# Point mutations in a minibinder against a DUF433 domain-containing protein

A phenylalanine in the long C-terminal loop of the target was the most distinctive residue of the binding site, an aromatic ring set between two glycines. The target was a DUF433 domain-containing protein from Chloroflexota, and the sequence used may represent a single domain of it.

Target sequence: MIEKATRMSEVTVLSIDTIVSDPKIRSGRPIIAGTTLMVQDVAAHHIYRKYTPEELAAQLQLSLAQVFAALAYYYDHKDEIDAQIEENDRLIREAKEKGFGQRHPPVLR

Starting binder sequence: SEEEEEIEEKMIKIGDMLFDILVGDSKDPPPETFLELYKLLDKKLDELISKLPNPEEYKEYKDEILENFIEFYKELKEQ

Predicted starting complex, target first:
Amino acid sequence: MIEKATRMSEVTVLSIDTIVSDPKIRSGRPIIAGTTLMVQDVAAHHIYRKYTPEELAAQLQLSLAQVFAALAYYYDHKDEIDAQIEENDRLIREAKEKGFGQRHPPVLR
Amino acid sequence: SEEEEEIEEKMIKIGDMLFDILVGDSKDPPPETFLELYKLLDKKLDELISKLPNPEEYKEYKDEILENFIEFYKELKEQ
């Protein structure tokens, strides 16, 4: 193992391991570590559904650090993740057209 | 009351969000994703209902939301 250290220009990388890929989870798409929530889930709701980062943290039981890490990753991979969001939107529309999720409409007294 | 209506609106919003997220793993969402989202929905609905003056009156409403989520998952798996 070879380590490099220089006194005047040494950079210590402070890694953020909040965004990971696990081939067994969500088909290997970027997720928030320790959850099955994808970066695209956070990005879709913040960018296109107008949830604030604070609302997402509260609703999804995530820290703000987790939410902002997901958004940072999204902007660094925007074209790819936007395509996945568009495909997801298409699938949501198809499910709604088929009436999925409407078998027991909630009724308040 | 305005407070009850606000809480009811939040219950609808969390349901809508988690329905959309469930679809996000394309057409074959894995059981692990469903279970995580189901538990989150169950917990968030309980938290919101606990803020209402008569939480027991919302049990059927909560059960219907959860049942819709289960049926949605089954429909996605079968298409």

All structures and outcomes described here were computational predictions, and none was tested experimentally.

The starting design was a 79-residue minibinder with three helices. Helix 1 placed M17 and I21 against the body of the target, and helix 2 ran past target T36 and Q61. Helix 3 followed the C-terminal loop from that phenylalanine, F100, to L108. Each mutant was made from, and compared with, the best design so far, termed the baseline.

(1) The N68I mutant, altered in helix 3, was predicted to bind the target far worse than the baseline. Binder N68 had rested against target H104 and hydrogen-bonded to its backbone, whereas the mutant could not be placed reliably on the target. Isoleucine has no side-chain donor or acceptor, so the loss of that hydrogen bond was a plausible cause.

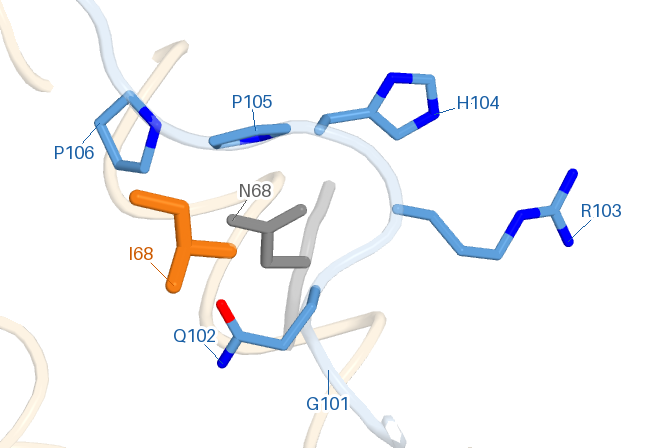
N68I laid onto the earlier design's pose beside target G101 to P106, with the old side chain in gray, the new one in orange and target residues in blue. Here and below, any dashes link polar atoms that lie close in one sampled model; only those that persist from model to model count as bonds in the text.

(2) With E67N installed in helix 3, the design was expected to be a far inferior binder. Binder E67 had only grazed target H104, yet the mutant had no dependable binding mode. So slight a contact did not explain the result, although the lost charge or the low helix propensity of asparagine may have contributed.

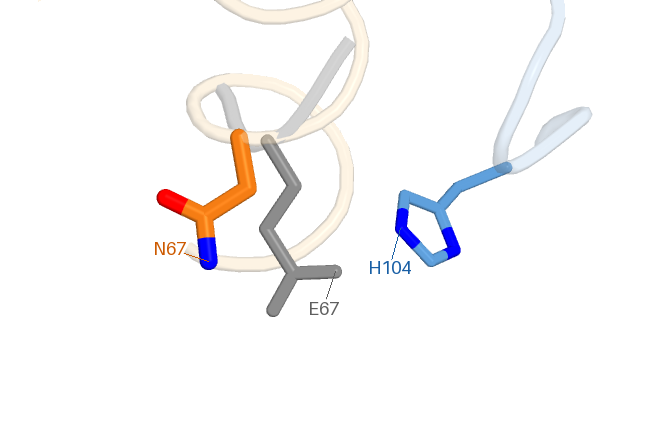
E67N superimposed on the earlier design's pose, with target H104.

(3) With E8K in helix 1, predicted binding came out about equal to that of the baseline, and the mutation was not kept. Glutamate and lysine both lay against target L108. The contact probably relied on the aliphatic stretch common to both side chains, with little regard for the terminal charge.

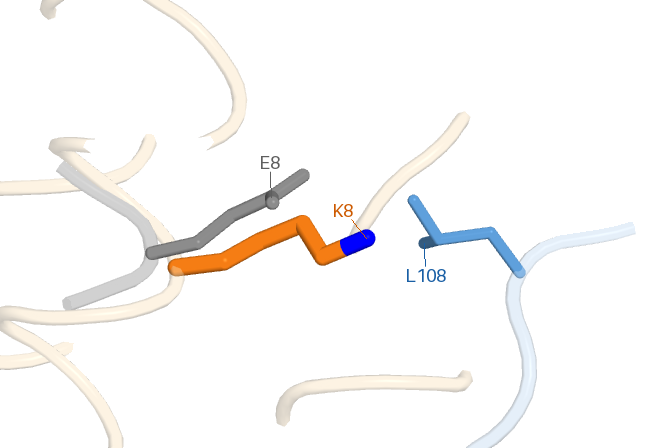
E8K beside target L108.

(4) The M17H mutant, also in helix 1, bound far worse in the prediction. Binder M17 had nestled among target H45, Y51, L56, Q59 and L60, and with histidine no convincing complex emerged. A flexible, nonpolar methionine can adapt to such a largely hydrophobic pocket, which a rigid, polar ring presumably could not do.

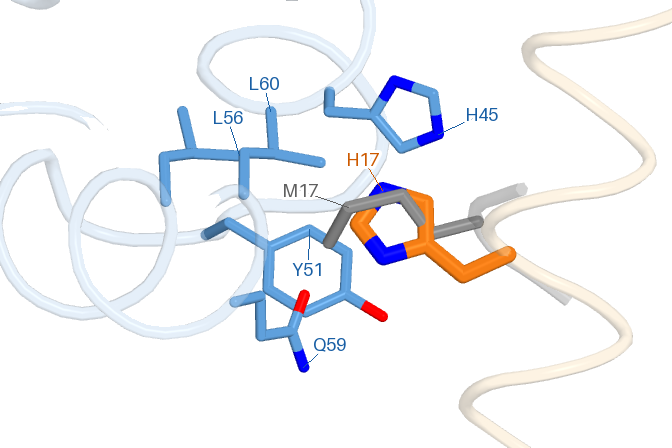
M17H among target H45, Y51, L56, Q59 and L60.

(5) With E64D installed in helix 3, the design was predicted to be a superior binder, and it became the baseline. Binder D64 lay against target H104 and P106, just as the glutamate had. The shorter acid may have fitted more neatly beside the loop, but the unchanged contacts offered no clear explanation.

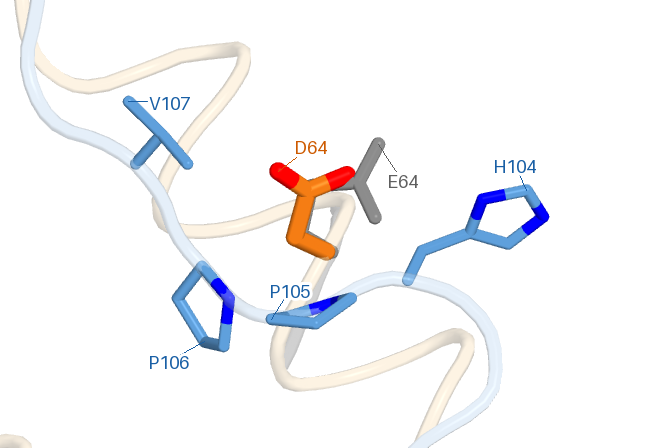
E64D with target H104, P105, P106 and V107.

(6) With K43Q in helix 2, computed binding was about level with that of the E64D baseline, which was retained. Binder K43 had leaned on target Q61 and hydrogen-bonded to it, while glutamine scarcely reached that residue. The hydrogen bond therefore appeared to contribute little.

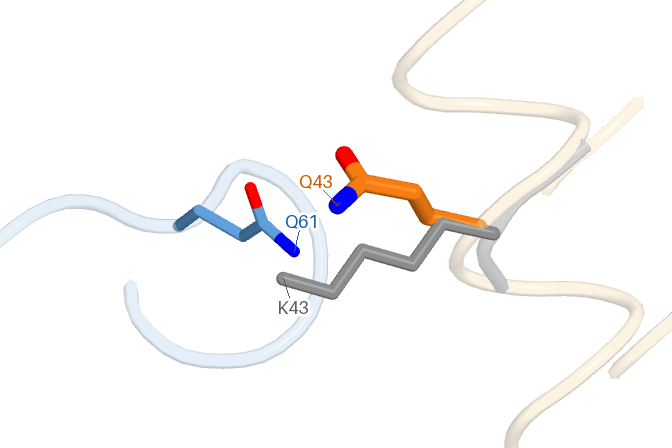
K43Q beside target Q61.

(7) The K43Y mutant was predicted to bind about as well as the baseline and was not carried forward. Tyrosine kept the contact with target Q61 but not the hydrogen bond. Elsewhere, binder E71 gained a hydrogen bond to target H104, and binder E36 lost one to target T36. Together with K43Q, this suggested that position 43 tolerated quite different side chains.

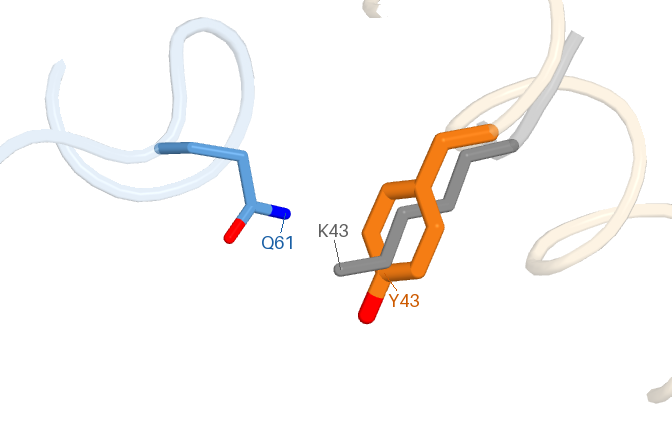
K43Y beside target Q61.

(8) With Y61H installed in helix 3, the modelled design proved a far inferior binder. Binder Y61 had lain along target P106, V107 and L108, and the mutant could not be positioned with any certainty. This nonpolar stretch of loop probably needed the broad face of tyrosine, for which the smaller, more polar histidine was a poor substitute.

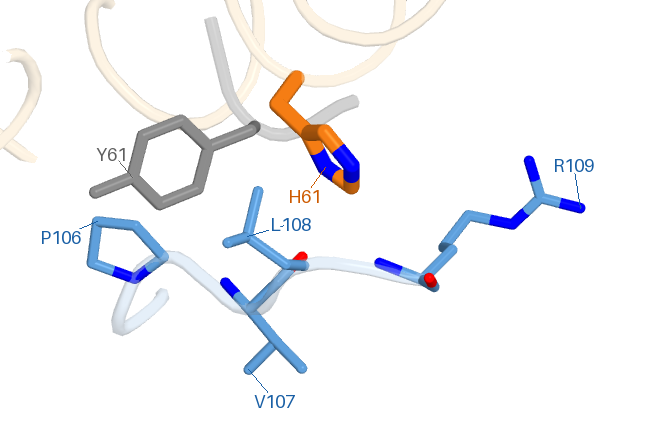
Y61H laid onto the earlier design's pose, with target P106, V107, L108 and R109.

(9) With D20S in helix 1, predicted binding came out stronger, and the mutation joined E64D in the baseline. Binder D20 had formed a salt bridge with target R49 and touched I92. Serine instead hydrogen-bonded to target R49 and N88, and its backbone also bonded to N88. Contacts of binder E36 with target T36 and of binder Q79 with target F100 loosened. The small hydroxyl seemed to suit this polar niche well enough to outweigh those losses.

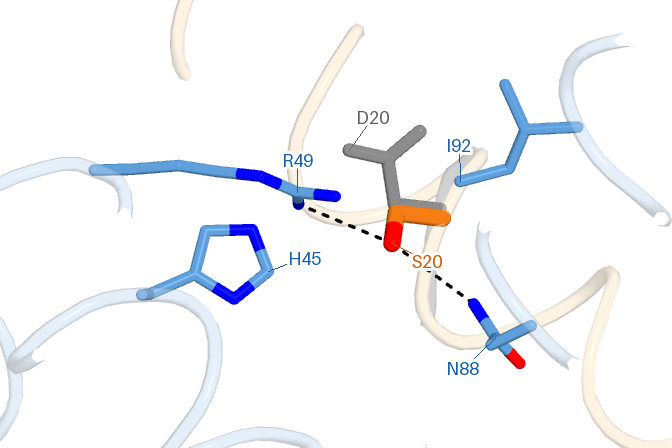
D20S with target H45, R49, N88 and I92.

(10) The E32K mutant, altered in helix 2, was computed to bind far worse. Binder E32 had made no persistent contact with the target, yet the mutant lacked a credible bound arrangement, so direct contacts did not explain the outcome. One possibility was that added positive charge was unfavorable near an arginine-rich site, although the same reversal had been tolerated at position 8.

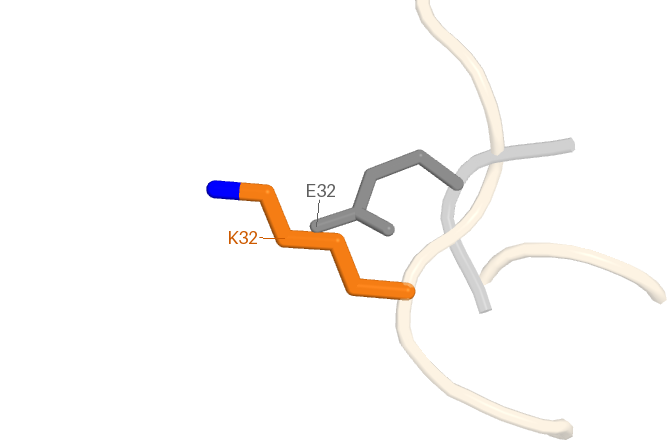
E32K superimposed on the earlier design's pose, with no target residue near enough to be drawn.

(11) With F72W installed in helix 3, the design was expected to be a much poorer binder. Binder F72 had sat against target A95, F100 and G101. Tryptophan kept F100 and G101 but lost A95, and the binder shifted on the target. Binder M17, I21 and K44 parted from target L60, L37 and Q61, respectively. The larger ring apparently could not be accommodated without disturbing the other helices.

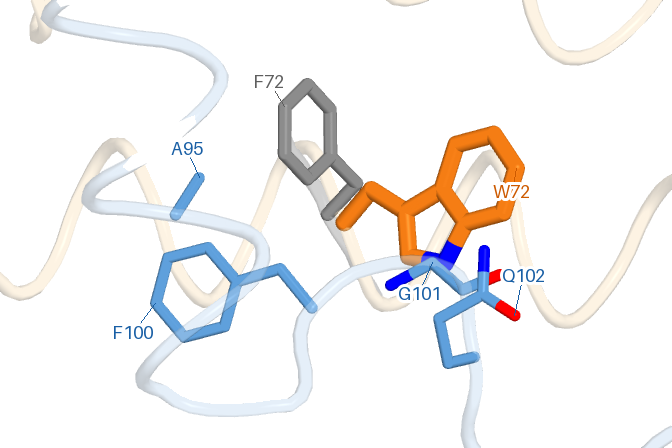
F72W with target A95, F100, G101 and Q102.

(12) With E71W in helix 3, modelled binding came out weaker than for the baseline. Binder E71 had lain against target R103 and hydrogen-bonded to H104. Tryptophan preserved only the R103 contact, and binder K44 lost its contact with target Q61. An acid was probably a better partner for this arginine and histidine than a bulky, neutral ring.

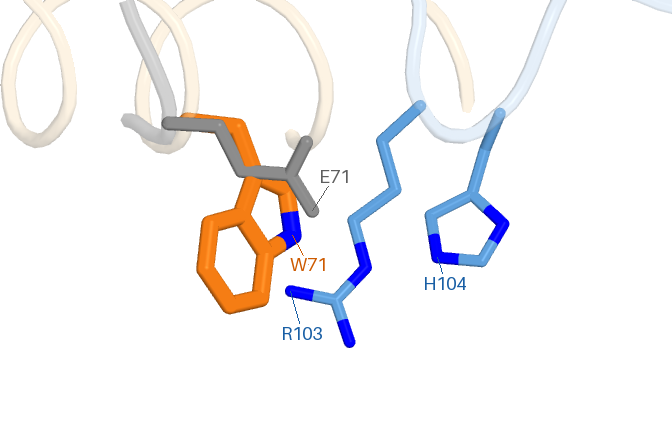
E71W with target R103 and H104.

(13) The T33V mutant, altered in helix 2, was predicted to bind better, and the mutation was carried forward with D20S and E64D. In the preceding baseline, binder T33 had only brushed target R26 and T36, whereas valine settled against T36. Valine has nearly the shape of threonine, with a methyl in place of the hydroxyl, so the gain plausibly came from better nonpolar contact.

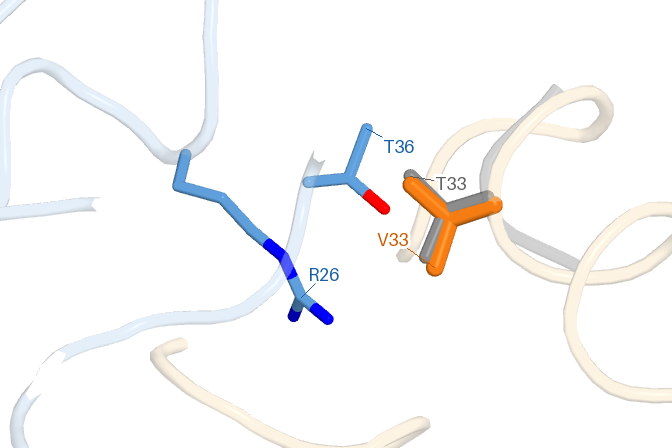
T33V with target R26 and T36.

(14) With E71D installed, the design was predicted to be an equivalent binder, and the baseline kept its glutamate. Both acids hydrogen-bonded to target H104. Set beside E71W, this suggested that the carboxylate mattered more than the length of the side chain carrying it.

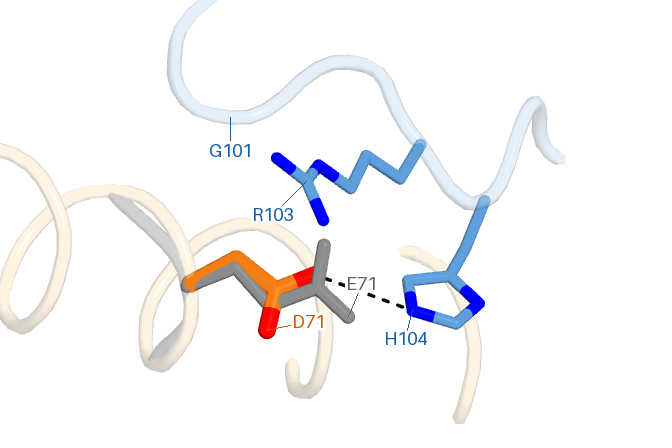
E71D with target G101, R103 and H104.

(15) With K74E in helix 3, computed binding came out about equal to that of the baseline, which stayed unchanged. Neither side chain engaged the target consistently. Binder D64 gained a contact with target P105 and binder E71 a salt bridge with target R103, but these brought no evident benefit.

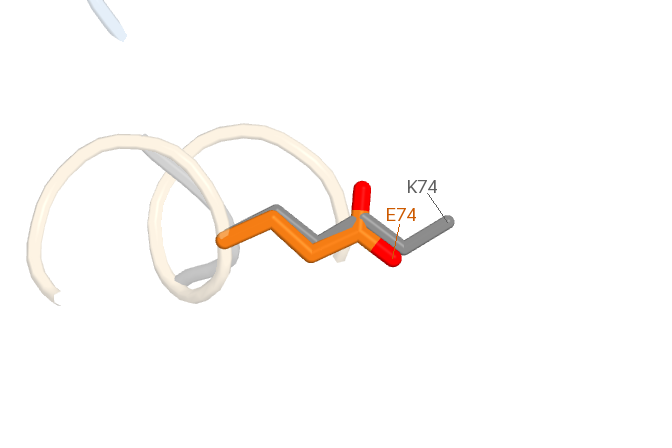
K74E, with no target residue near enough to be drawn.

(16) The E75D mutant, also in helix 3, bound about equally in the prediction and was not adopted. Aspartate retained the contact with target F100 and the salt bridge with R103, but lost the hydrogen bond to the G101 backbone. Binder E71 gained a salt bridge with target R103, which may have compensated.

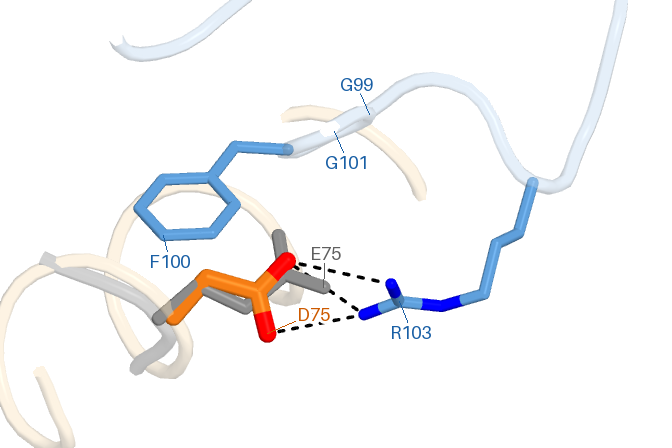
E75D with target G99, F100, G101 and R103.

(17) With F19M installed in helix 1, the design was expected to be an inferior binder. Binder F19 had made only glancing contact with target G101, and methionine made similarly faint contact with I92. Binder E75 also lost its salt bridge with target R103. The ring may have helped to position helix 3, although its own target contacts explained little.

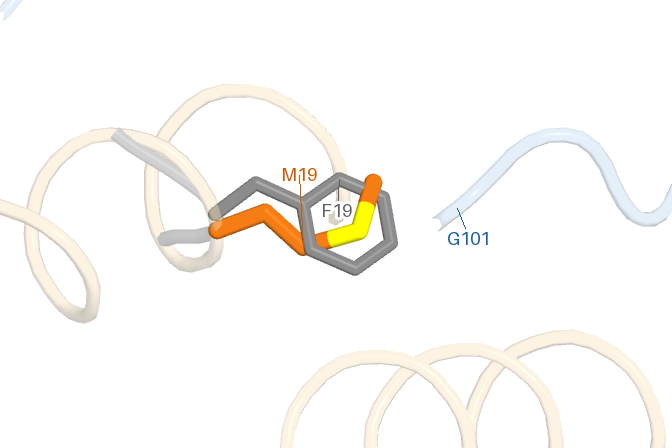
F19M near target G101.

The best design overall carried D20S, T33V and E64D, and was predicted to bind far better than the starting design. Its interface was modelled with confidence and included salt bridges from binder E60 and D64 to target R109.

Final binder sequence: SEEEEEIEEKMIKIGDMLFSILVGDSKDPPPEVFLELYKLLDKKLDELISKLPNPEEYKEYKDDILENFIEFYKELKEQ

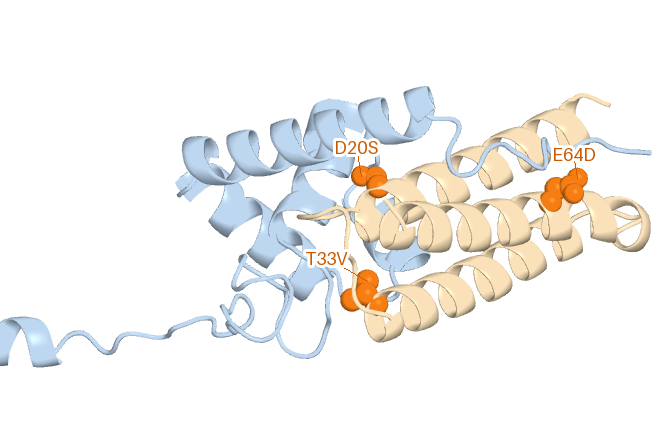
The whole final complex, with the target in pale blue, the binder in pale orange and the side chains that differ from the start as orange spheres.

Taken together, the predictions favored a binder with closely fitted nonpolar anchors on both the body of the target and its C-terminal loop. These were methionine at binder position 17 for the pocket around target Y51, L56 and L60, tyrosine at 61 for target P106 to L108, and phenylalanine at 72 for target A95, F100 and G101. Among polar side chains, they favored asparagine at 68 for the backbone of target H104, an acid at 71 and the shorter acid at 64 beside the same histidine, and serine at 20 for target R49 and N88. Valine was preferred to threonine at 33, against target T36.

Binder positions 8, 43, 74 and 75 tolerated the substitutions tried. The predictions disfavored histidine at 17 or 61, tryptophan at 71 or 72, and isoleucine at 68. They also favored keeping binder F19, E32 and E67, since the replacement tried at each weakened predicted binding even though these residues made little or no contact with the target.